# Reading a Three-Helix Minibinder Against a DUF192 Domain-Containing Protein

The target is a DUF192 domain-containing protein from Actinomycetes.

Target sequence: MRRTASVLAALVLLSGCGAPTSTVTIGEQTFTVEVARTPDAQRAGLSDRDDVPAGTGMLFPFDEPGPREVWMARTRVPLDIAWILDSQLVAVETLPPCELDVVTDCPTYASPGDVDTLLEVPAGALGKVEVGETVQVLTQ

Starting binder sequence: EREREREREEEREYERAFERAQERVERAFERIREKLRSREGAARERARALLRSLERFREKVVRLFLYGGGSGGLPMDDVEEALDRYERAADAIR

A model of the two together, with the target as the first chain:
């Protein structure tokens, strides 16, 4: 028991190194999120994850406002997504997972016009937020 | 420094993969259109259905390349696998 606990703890701790995180607040909700800044990180998103723990998620800042599309291919958990423009919540959607064998058959979901940021969190986490609420992002 | 250069090269490779996929899409269109013109009955209907499916696929791939954000992106390996299926389906129309 004592030897296995220290090995597992070391491996878990190493997995957190190097990933940028931020705190996002919308209304009374607060999330600790990974920030997907590179093209590769944004393309990966939360795909291929078996779990997205409560209170966590991923933030996707875009270079400039514009239309966007989300694809749930290889995404194993249902997500609440928040479309954000100018630090304000524009829309919230709950998206089902998509694990189709032919992943290119998975549906896409378009933003409701121009957005500059996307937030992805576990499904249900945004059930009580309202469109127009301020989205606060604190880096660190 | 090395990490940033690696990221730029990976992005250029991704863009080249997208361009190659678009060329494959165009060749598959030509193949299916040939079948549509030269077949009748059930084979012609299969060609027509395959053509419509490829049109929707191309539109999805282009939109995701241009506007994709969030989970699931546009993985080029999956795009290439789908193109393999379209090419095989086109060839199977007798």
């Amino acid at each position: 028991m004592r030897r296995t606990a220290s090995v597992l703890a070391a491996l878990v701790l190493l997995s957190g190194c190097g990933a940028p995180t931020s705190t996002v607040t919308i209304g009374e909700q607060t999330f600790t999120v990974e920030v997907a800044r590179t093209p590769d990180a944004q393309r990966a998103g939360l795909s291929d994850r078996d779990d997205v723990p409560a209170g966590t998620g991923m933030l996707f800042p875009f270079d400039e406002p514009g239309p966007r599309e989300v694809w749930m291919a290889r995404t194993r958990v249902p997500l609440d997504i928040a479309w954000i423009l100018d630090s304000q919540l524009v829309a919230v959607e709950t998206l089902p997972p998509c694990e189709l064998d032919v992943v290119t058959d998975c549906p896409t979901y378009a933003s409701p016009g121009d957005v500059d940021t996307l937030l992805e969190v576990p499904a249900g986490a945004l059930g009580k937020v309202e469109v127009g609420e301020t989205v606060q992002v604190l880096t660190q | 420094e090395r990490e940033r250069e690696r990221e730029r090269e990976e992005e250029r490779e991704y863009e080249r993969a997208f361009e190659r996929a678009q060329e494959r899409v165009e060749r598959a269109f030509e193949r299916i259109r040939e079948k549509l013109r030269s077949r009748e009955g059930a084979a012609r209907e299969r060609a027509r259905a395959l053509l419509r499916s490829l049109e929707r696929f191309r539109e999805k791939v282009v939109r995701l390349f241009l506007y994709g954000g969030g989970s699931g992106g546009l993985p080029m390996d999956d795009v290439e696998e789908a193109l393999d299926r379209y090419e095989r389906a086109a060839d199977a129309i007798r």

Every structure and every effect on binding described here is computed, judged from how a structure prediction model scored the interface, and none of it has been measured.

## Helix 1 and the target's P39–R43 stretch

The first step combines E10V, E11N and R63D. On helix 1, E10 sits near the target's D40, a like charge, while E11 rests against P39 and forms a salt bridge with R43. On helix 2, R63 pairs with the target's E69. If we introduce all three mutations, what we should see is looser predicted binding, so the starting design stays the best so far. V10 is only loosely near D40, N11 has no lasting contact, and D63 now faces E69 with the same charge. Losing two charge pairs is a likely reason, though the three mutations can't be separated.

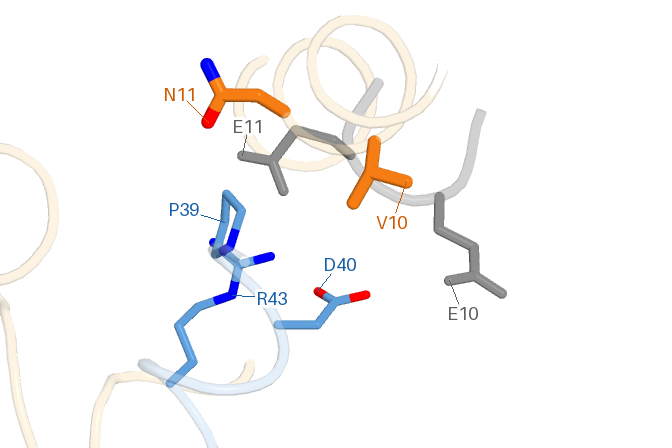
Close-up of E10V and E11N near the target's P39, D40 and R43, with the old side chains gray, the new ones orange and the target blue. The close-ups each come from a single predicted structure, whose polar contacts are dashed; only those that persist from model to model count as bonds in the text.

## The loop between helices 2 and 3

The next step makes three alanines: R63A, S71A and G73A. R63 again holds E69. In the loop, S71 hydrogen-bonds through its side chain to the backbone of the target's L46 and to E120, and its backbone bonds to E120 and W71. G73 pairs backbone to backbone with R43. The log entry for this variant would read: binder likely looser than the best design so far, which is kept. A63 hardly meets E69, A71 keeps only its backbone bond to E120, and A73 leans on R43 without the backbone pairing. Alanine has neither charge nor a polar group to offer, which probably matters at 63 and 71.

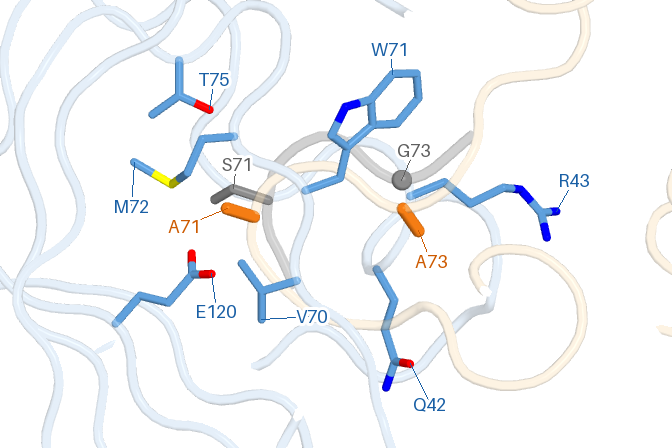
Close-up of S71A and G73A, with the target's Q42, R43, V70, W71, M72, T75 and E120.

Now we try E10D, F57H and P75R. E10 is still near D40, F57 on helix 2 lies against the target's T104, and P75, at the end of the loop, lies against W71. With these mutations, the overall complex seems more tightly bound in the model, and this becomes the best design so far. D10 and H57 keep their predecessors' neighbors. R75 is what changes most: it gives up W71 for a salt bridge with the target's D48, despite sitting near the like-charged R74. That new charge pair may explain the gain, but no variant isolates it.

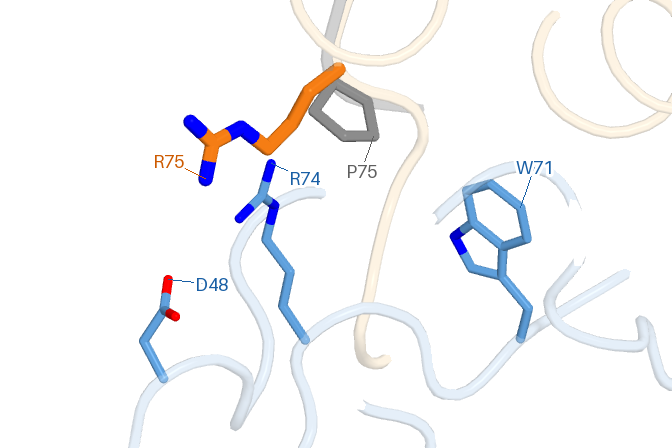
Close-up of P75R, with the target's D48, W71 and R74.

## Helix 2 along T104 and E69

This step brings E40R, H57F and K60N. E40 lies in the loop before helix 2 and touches nothing; H57 lies on T104; K60 hydrogen-bonds through its side chain to the backbone of T104 and C106 and rests on T108. The binder bearing these mutations is predicted to engage the target less tightly than the best design so far does, so they are dropped. R40 also touches nothing, F57 still lies on T104, and N60 is left with only a loose approach to T104. The missing hydrogen bonds at 60 are a plausible cause, though H57F may share it.

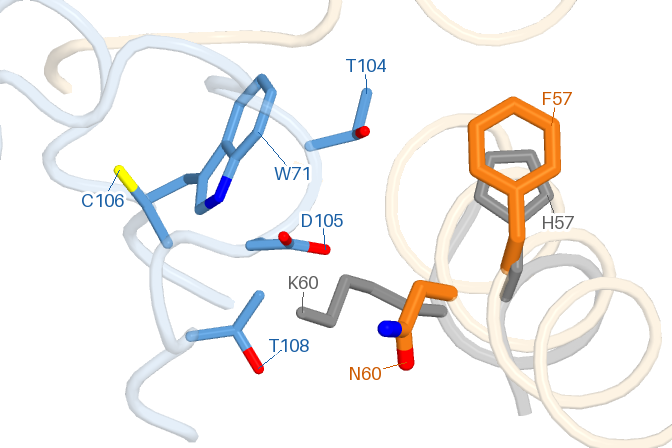
Close-up of H57F and K60N, with the target's W71, T104, D105, C106 and T108.

Next come Y67H, S71Y and L74V. Y67, near the end of helix 2, covers the target's P67 and R68 and pairs its backbone with E69. S71 makes its bonds to L46 and E120, and L74 rests on W71. Per the model, binding after these mutations moves downward relative to the best design so far, which stands. H67 only grazes its old neighbors. Y71 shifts to Q42 and F62, V74 keeps W71, and the backbone pairings of G69 with E69 and G73 with R43 disappear. Tyrosine is much larger than serine, so the loop has probably been pushed out of place.

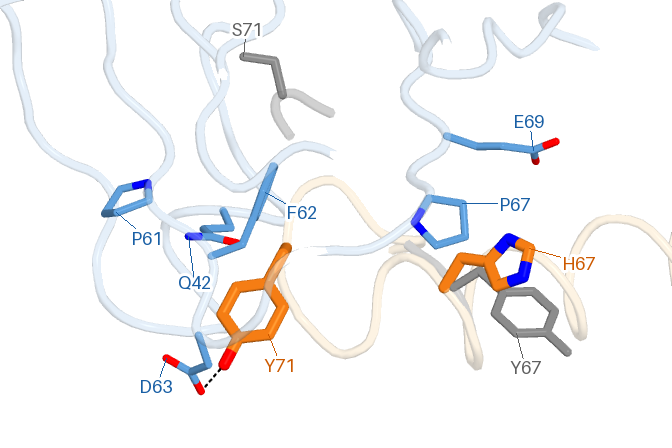
Close-up of Y67H and S71Y, with the target's Q42, P61, F62, D63, P67 and E69.

The following step places isoleucine at three positions: E11I, Y67I and S71I. E11 has its salt bridge with R43, Y67 its cover over P67 and R68, and S71 its polar bonds. Basically, the trio is predicted to push binding sharply downward, and it is discarded. I11 keeps P39 but not the salt bridge, and I67 moves to E69. I71 gains a greasy set of neighbors, F60, F62, V70 and L118, yet loses the bonds to L46 and E120. Isoleucine can replace neither a charge nor a hydroxyl, which likely outweighs the added hydrophobic contact.

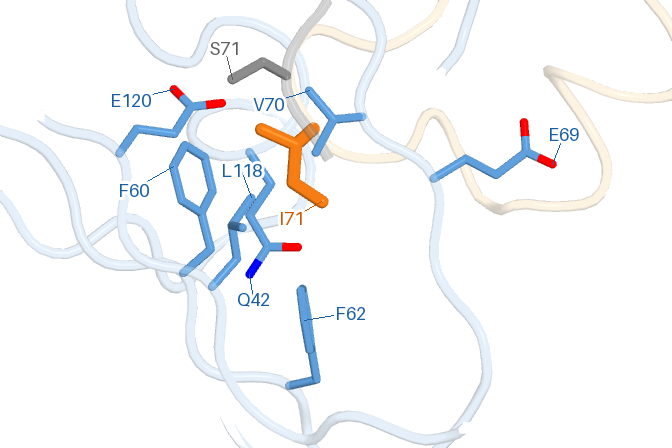
Close-up of S71I, with the target's Q42, F60, F62, E69, V70, L118 and E120.

## Helix 1 and helix 3 at the edges

Here the mutations are Y14Q, S71V and R75Y. Y14 on helix 1 lies against R43, S71 bonds to L46 and E120, and R75 holds D48. If we introduce them, what we expect to see is looser predicted binding, and the best design so far is unchanged. Q14 hardly reaches R43, V71 keeps its backbone bond to E120 and touches M72, and Y75 turns to R43. E11, though not mutated, loses both P39 and its salt bridge with R43. Two salt bridges are gone, which is the likeliest reason.

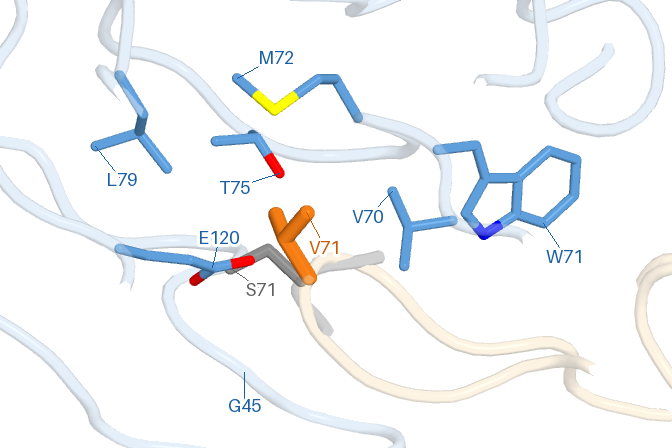
Close-up of S71V, with the target's G45, V70, W71, M72, T75, L79 and E120.

This step pairs E7K on helix 1 with G69D and D78N. E7 rests on the target's T38, G69 pairs its backbone with E69, and D78, on helix 3, forms a salt bridge with R74 and touches V103. Log entry: binder likely much looser than the best design so far, which is retained. The model can't settle on a placement for this variant, so there are no new contacts to trust. Asparagine does lack the charge that D78 offers R74, but how much that contributes is unknown.

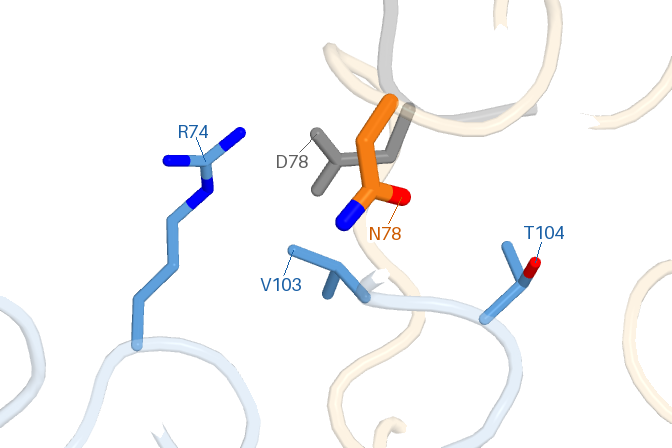
Close-up of D78N, with the target's R74, V103 and T104.

We turn to E7D, E11S and L64M. E7 touches T38, E11 has P39 and R43, and L64 on helix 2 sits against W71 and T108. With these mutations, the overall complex seems about as tightly bound, by prediction, and the best design so far is kept. D7 and S11 nearly lose their contacts, including the salt bridge with R43. M64 keeps W71 and T108 and adds E69 and V70, while K60 now touches W71. The hydrophobic gain at 64 may offset the lost charge pair at 11.

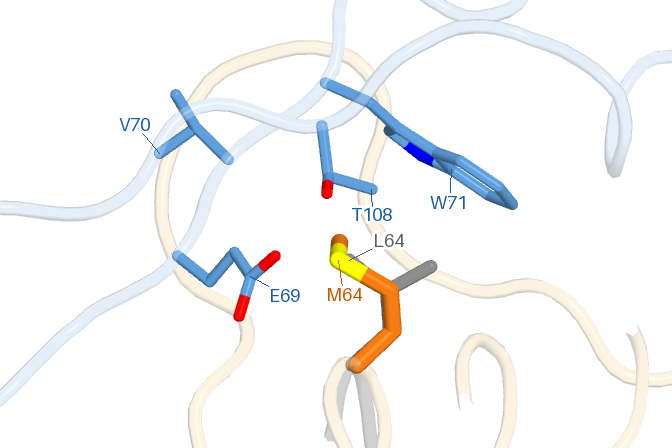
Close-up of L64M, with the target's E69, V70, W71 and T108.

The next mutations are Y14W, K60E and G70P. Y14 lies on R43, K60 bonds to the backbone of T104 and C106, and G70 passes loosely by a pocket of residues that includes Q42, F60, V70 and L118. The binder bearing them is predicted to engage the target far less tightly than the best design so far does, so none is carried forward. Again the model gives no reliable placement. K60E reverses a charge and G70P replaces the smallest residue with a stiffer one, but the contacts can't tell us which matters.

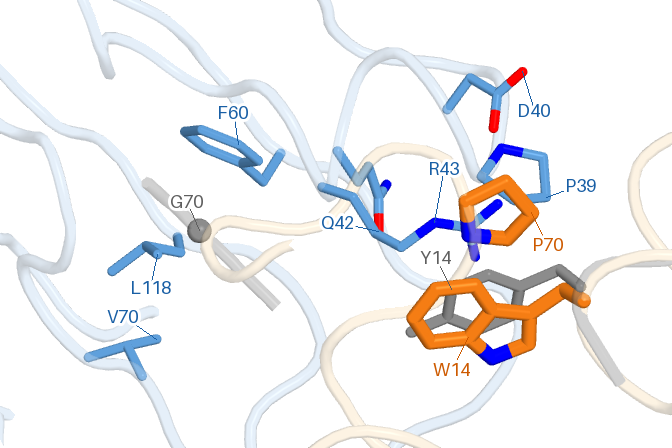
Close-up of Y14W and G70P, with the target's P39, D40, Q42, R43, F60, V70 and L118.

Now D10Y, Y14L and R85K. D10 sits near the like-charged D40, Y14 rests on R43, and R85 on helix 3 touches V102. Per the model, binding after these mutations moves far downward relative to the best design so far, which remains in place. Y10 takes over the contact with R43, L14 touches nothing lasting, and K85 stays on V102. Meanwhile two salt bridges vanish, E11 with R43 and R75 with D48, and their loss is a reasonable explanation.

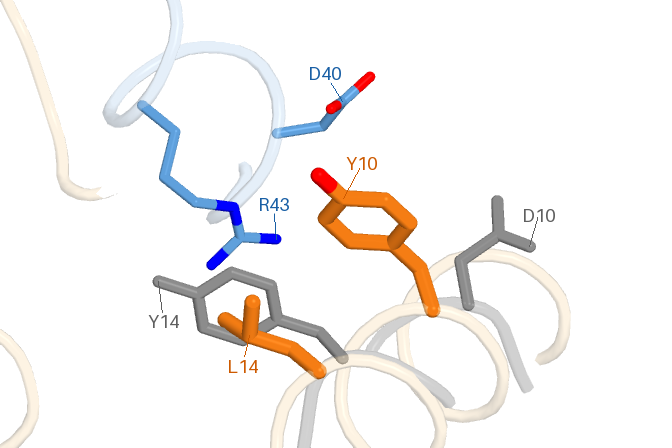
Close-up of D10Y and Y14L, with the target's D40 and R43.

This step has D10K, D78V and V79S. D10 faces D40, D78 holds R74, and V79, next door on helix 3, touches nothing. Basically, the three are predicted to push binding far downward, and they are set aside. No dependable placement emerges, so the contacts explain little. K10 would put an opposite charge near D40, which sounds helpful, while V78 gives up the charge facing R74; the latter may be part of the trouble.

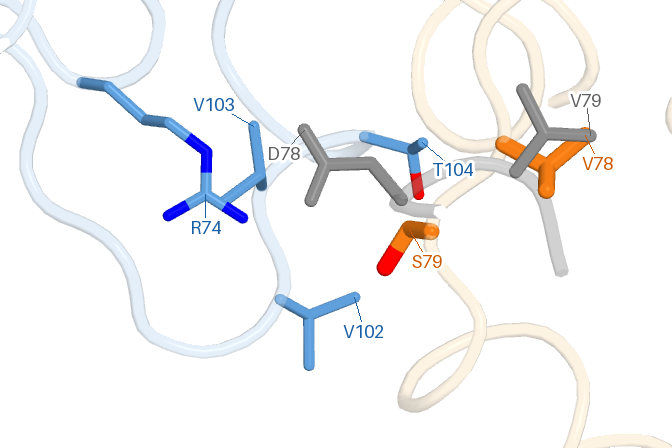
Close-up of D78V and V79S, with the target's R74, V102, V103 and T104.

## The loop against W71 and R74

We next combine E11W, L64I and L74D. E11 touches P39 and pairs with R43, while L64 and L74 both rest on W71. If we introduce these, what we can expect is much looser predicted binding, and the best design so far holds. W11 bonds through its side chain to the backbone of R37 and covers T38, P39 and Q42. I64 keeps L64's contacts, and D74 stays on W71 while its backbone bonds to R43. The contact list is hardly poorer, so it doesn't explain the size of the drop; a charged side chain against aromatic W71 may be one cost.

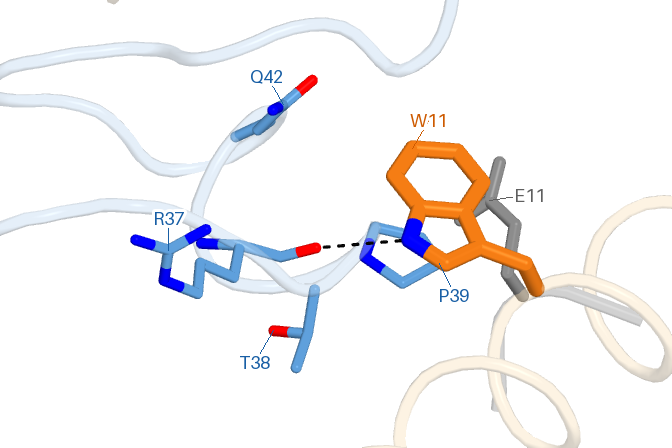
Close-up of E11W, with the target's R37, T38, P39 and Q42.

Here come G73Y, R75K and D78E. G73 pairs its backbone with R43, R75 bridges to D48, and D78 bridges to R74. Log entry: binder likely far looser than the best design so far, which is kept. Y73 retains the backbone pairing and adds contacts with R43, A44 and R74. E78 behaves just as D78 did. K75 still sits by the like-charged R74 but no longer has its salt bridge with D48. That loss fits the direction, though the contacts don't account for so large a fall.

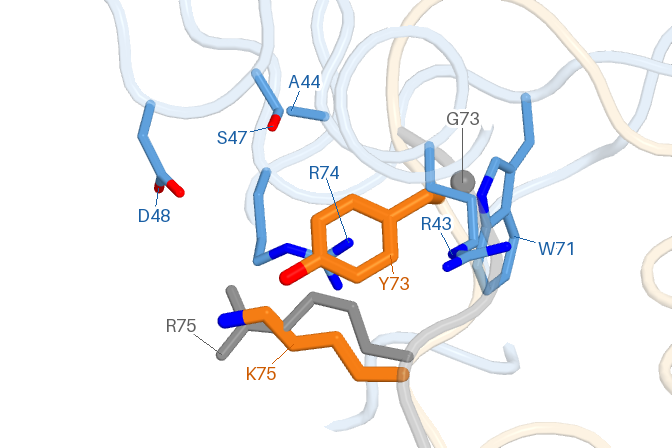
Close-up of G73Y and R75K, with the target's R43, A44, S47, D48, W71 and R74.

This time the step is Y67F, G70I and G72L. Y67 covers P67 and R68 and pairs with E69, G70 passes loosely by its pocket, and the backbone of G72 bonds to W71. With these mutations, the overall complex seems more loosely bound in the model, so they are not kept. F67 barely meets P67 and loses the pairing with E69. I70 rests on R43, and L72 reaches Q42, F60 and V70 while keeping its bond to W71. However, S71 loses its bond to the L46 backbone and its own backbone bond to E120. Bulk in place of glycine has probably disturbed the loop.

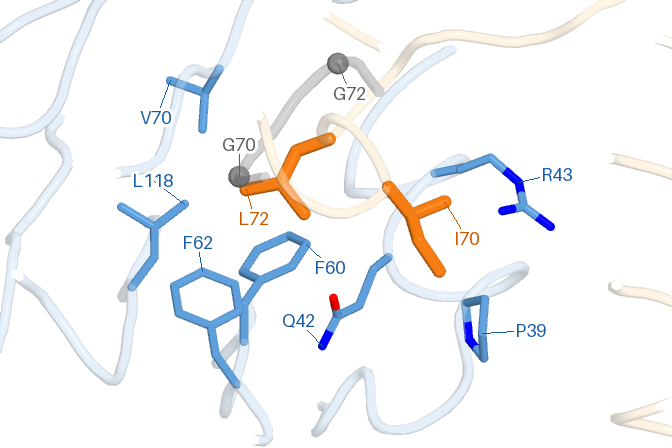
Close-up of G70I and G72L, with the target's P39, Q42, R43, F60, F62, V70 and L118.

We then test E11Y, Y14F and R75K. E11 and Y14 both meet R43, and R75 pairs with D48. The binder bearing these is predicted to engage the target less tightly than the best design so far does, which therefore stays. Y11 is only loosely near R43, F14 rests on it as Y14 did, and K75 keeps its place by R74 without the bridge to D48. Two salt bridges are lost once more, the likely reason.

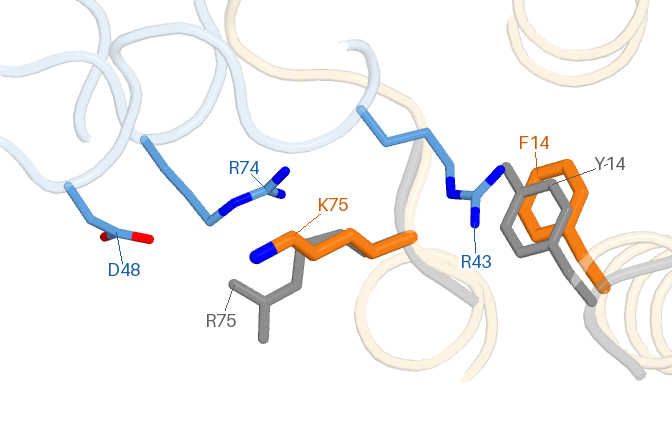
Close-up of Y14F and R75K, with the target's R43, D48 and R74.

## Helix 2 and helix 3 beside T104 and T108

The mutations now are K60N, R63K and Y86R. K60 bonds to the backbone of T104 and C106, R63 pairs with E69, and Y86 on helix 3 touches nothing. Per the model, binding after these mutations moves upward relative to the best design so far, and this variant takes its place. N60 keeps all of K60's contacts, unlike in the earlier step with N60. K63 stays on E69 and hydrogen-bonds to T108. R86 bonds to T104 and forms a salt bridge with D105, and R56, unmutated, now pairs with D105 too. The added positive charge beside D105 probably helps, but the three came together.

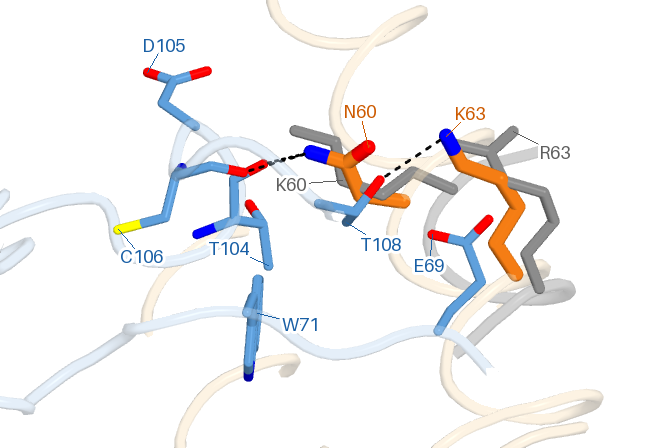
Close-up of K60N and R63K, with the target's E69, W71, T104, D105, C106 and T108.

Then H57F, K63A and S71A. H57 now hydrogen-bonds to T104 as well as resting on it, K63 bonds to T108, and S71 holds L46 and E120. Basically, the set is predicted to push binding far downward, and it is rejected. F57 and A63 keep their packing but not their hydrogen bonds, and A71 keeps only the backbone bond to E120. The salt bridge of R56 with D105 goes too. The shared theme is lost polar contact, which likely drives the fall.

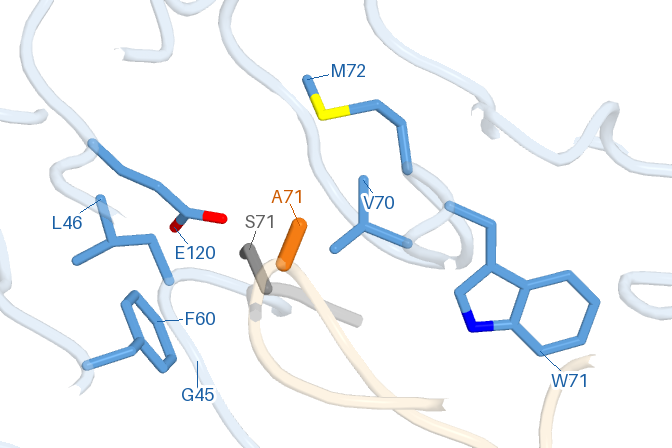
Close-up of S71A, with the target's G45, L46, F60, V70, W71, M72 and E120.

## What this target wants from a binder

The overall best is the design with E10D, F57H, K60N, R63K, P75R and Y86R, predicted to bind far more tightly than the start.

Final binder sequence: EREREREREDEREYERAFERAQERVERAFERIREKLRSREGAARERARALLRSLERHRENVVKLFLYGGGSGGLRMDDVEEALDRRERAADAIR

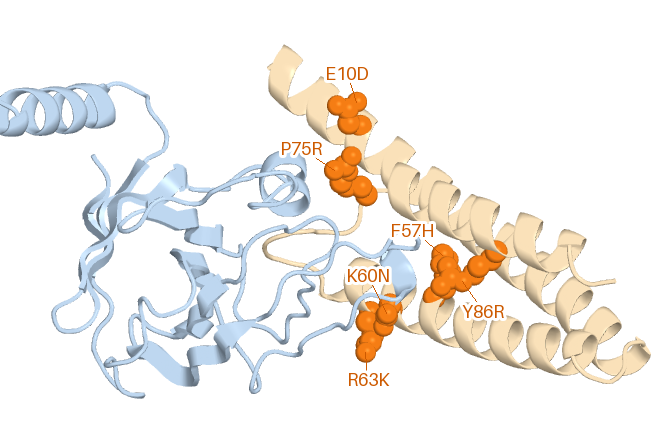
The whole final complex, with the target pale blue, the binder pale orange and the side chains that differ from the start as orange spheres.

The predictions favor a binder that matches the target's charges. Acids suit R43 and R74 (positions 11 and 78), and bases suit D48, D105 and E69 (75, 86 and 63). Arginine looks better than lysine at 75, though lysine was tried only in company. Position 11 is more forgiving: serine came out level when L64M accompanied it.

Between the charges, hydrophobic side chains at 64 and 74 suit W71, with leucine or methionine both workable at 64. Tyrosine at 67 and 14 was never bettered. Position 60 favors a polar side chain that reaches the backbone of T104 and C106; lysine and asparagine can both do so, but asparagine did not in every setting. Histidine at 57 seems preferable to phenylalanine, though other changes always came with it.

The loop favors staying small. Serine at 71 outdid alanine, valine, isoleucine and tyrosine in every combination, and no replacement of the glycines at 69, 70, 72 or 73 helped. What to avoid, then, is bulk in that loop, hydrophobic swaps that give up polar bonds, and like charges facing each other, as with an acid at 63. Because mutations always came in threes, these remain well-supported guesses about positions, not proofs.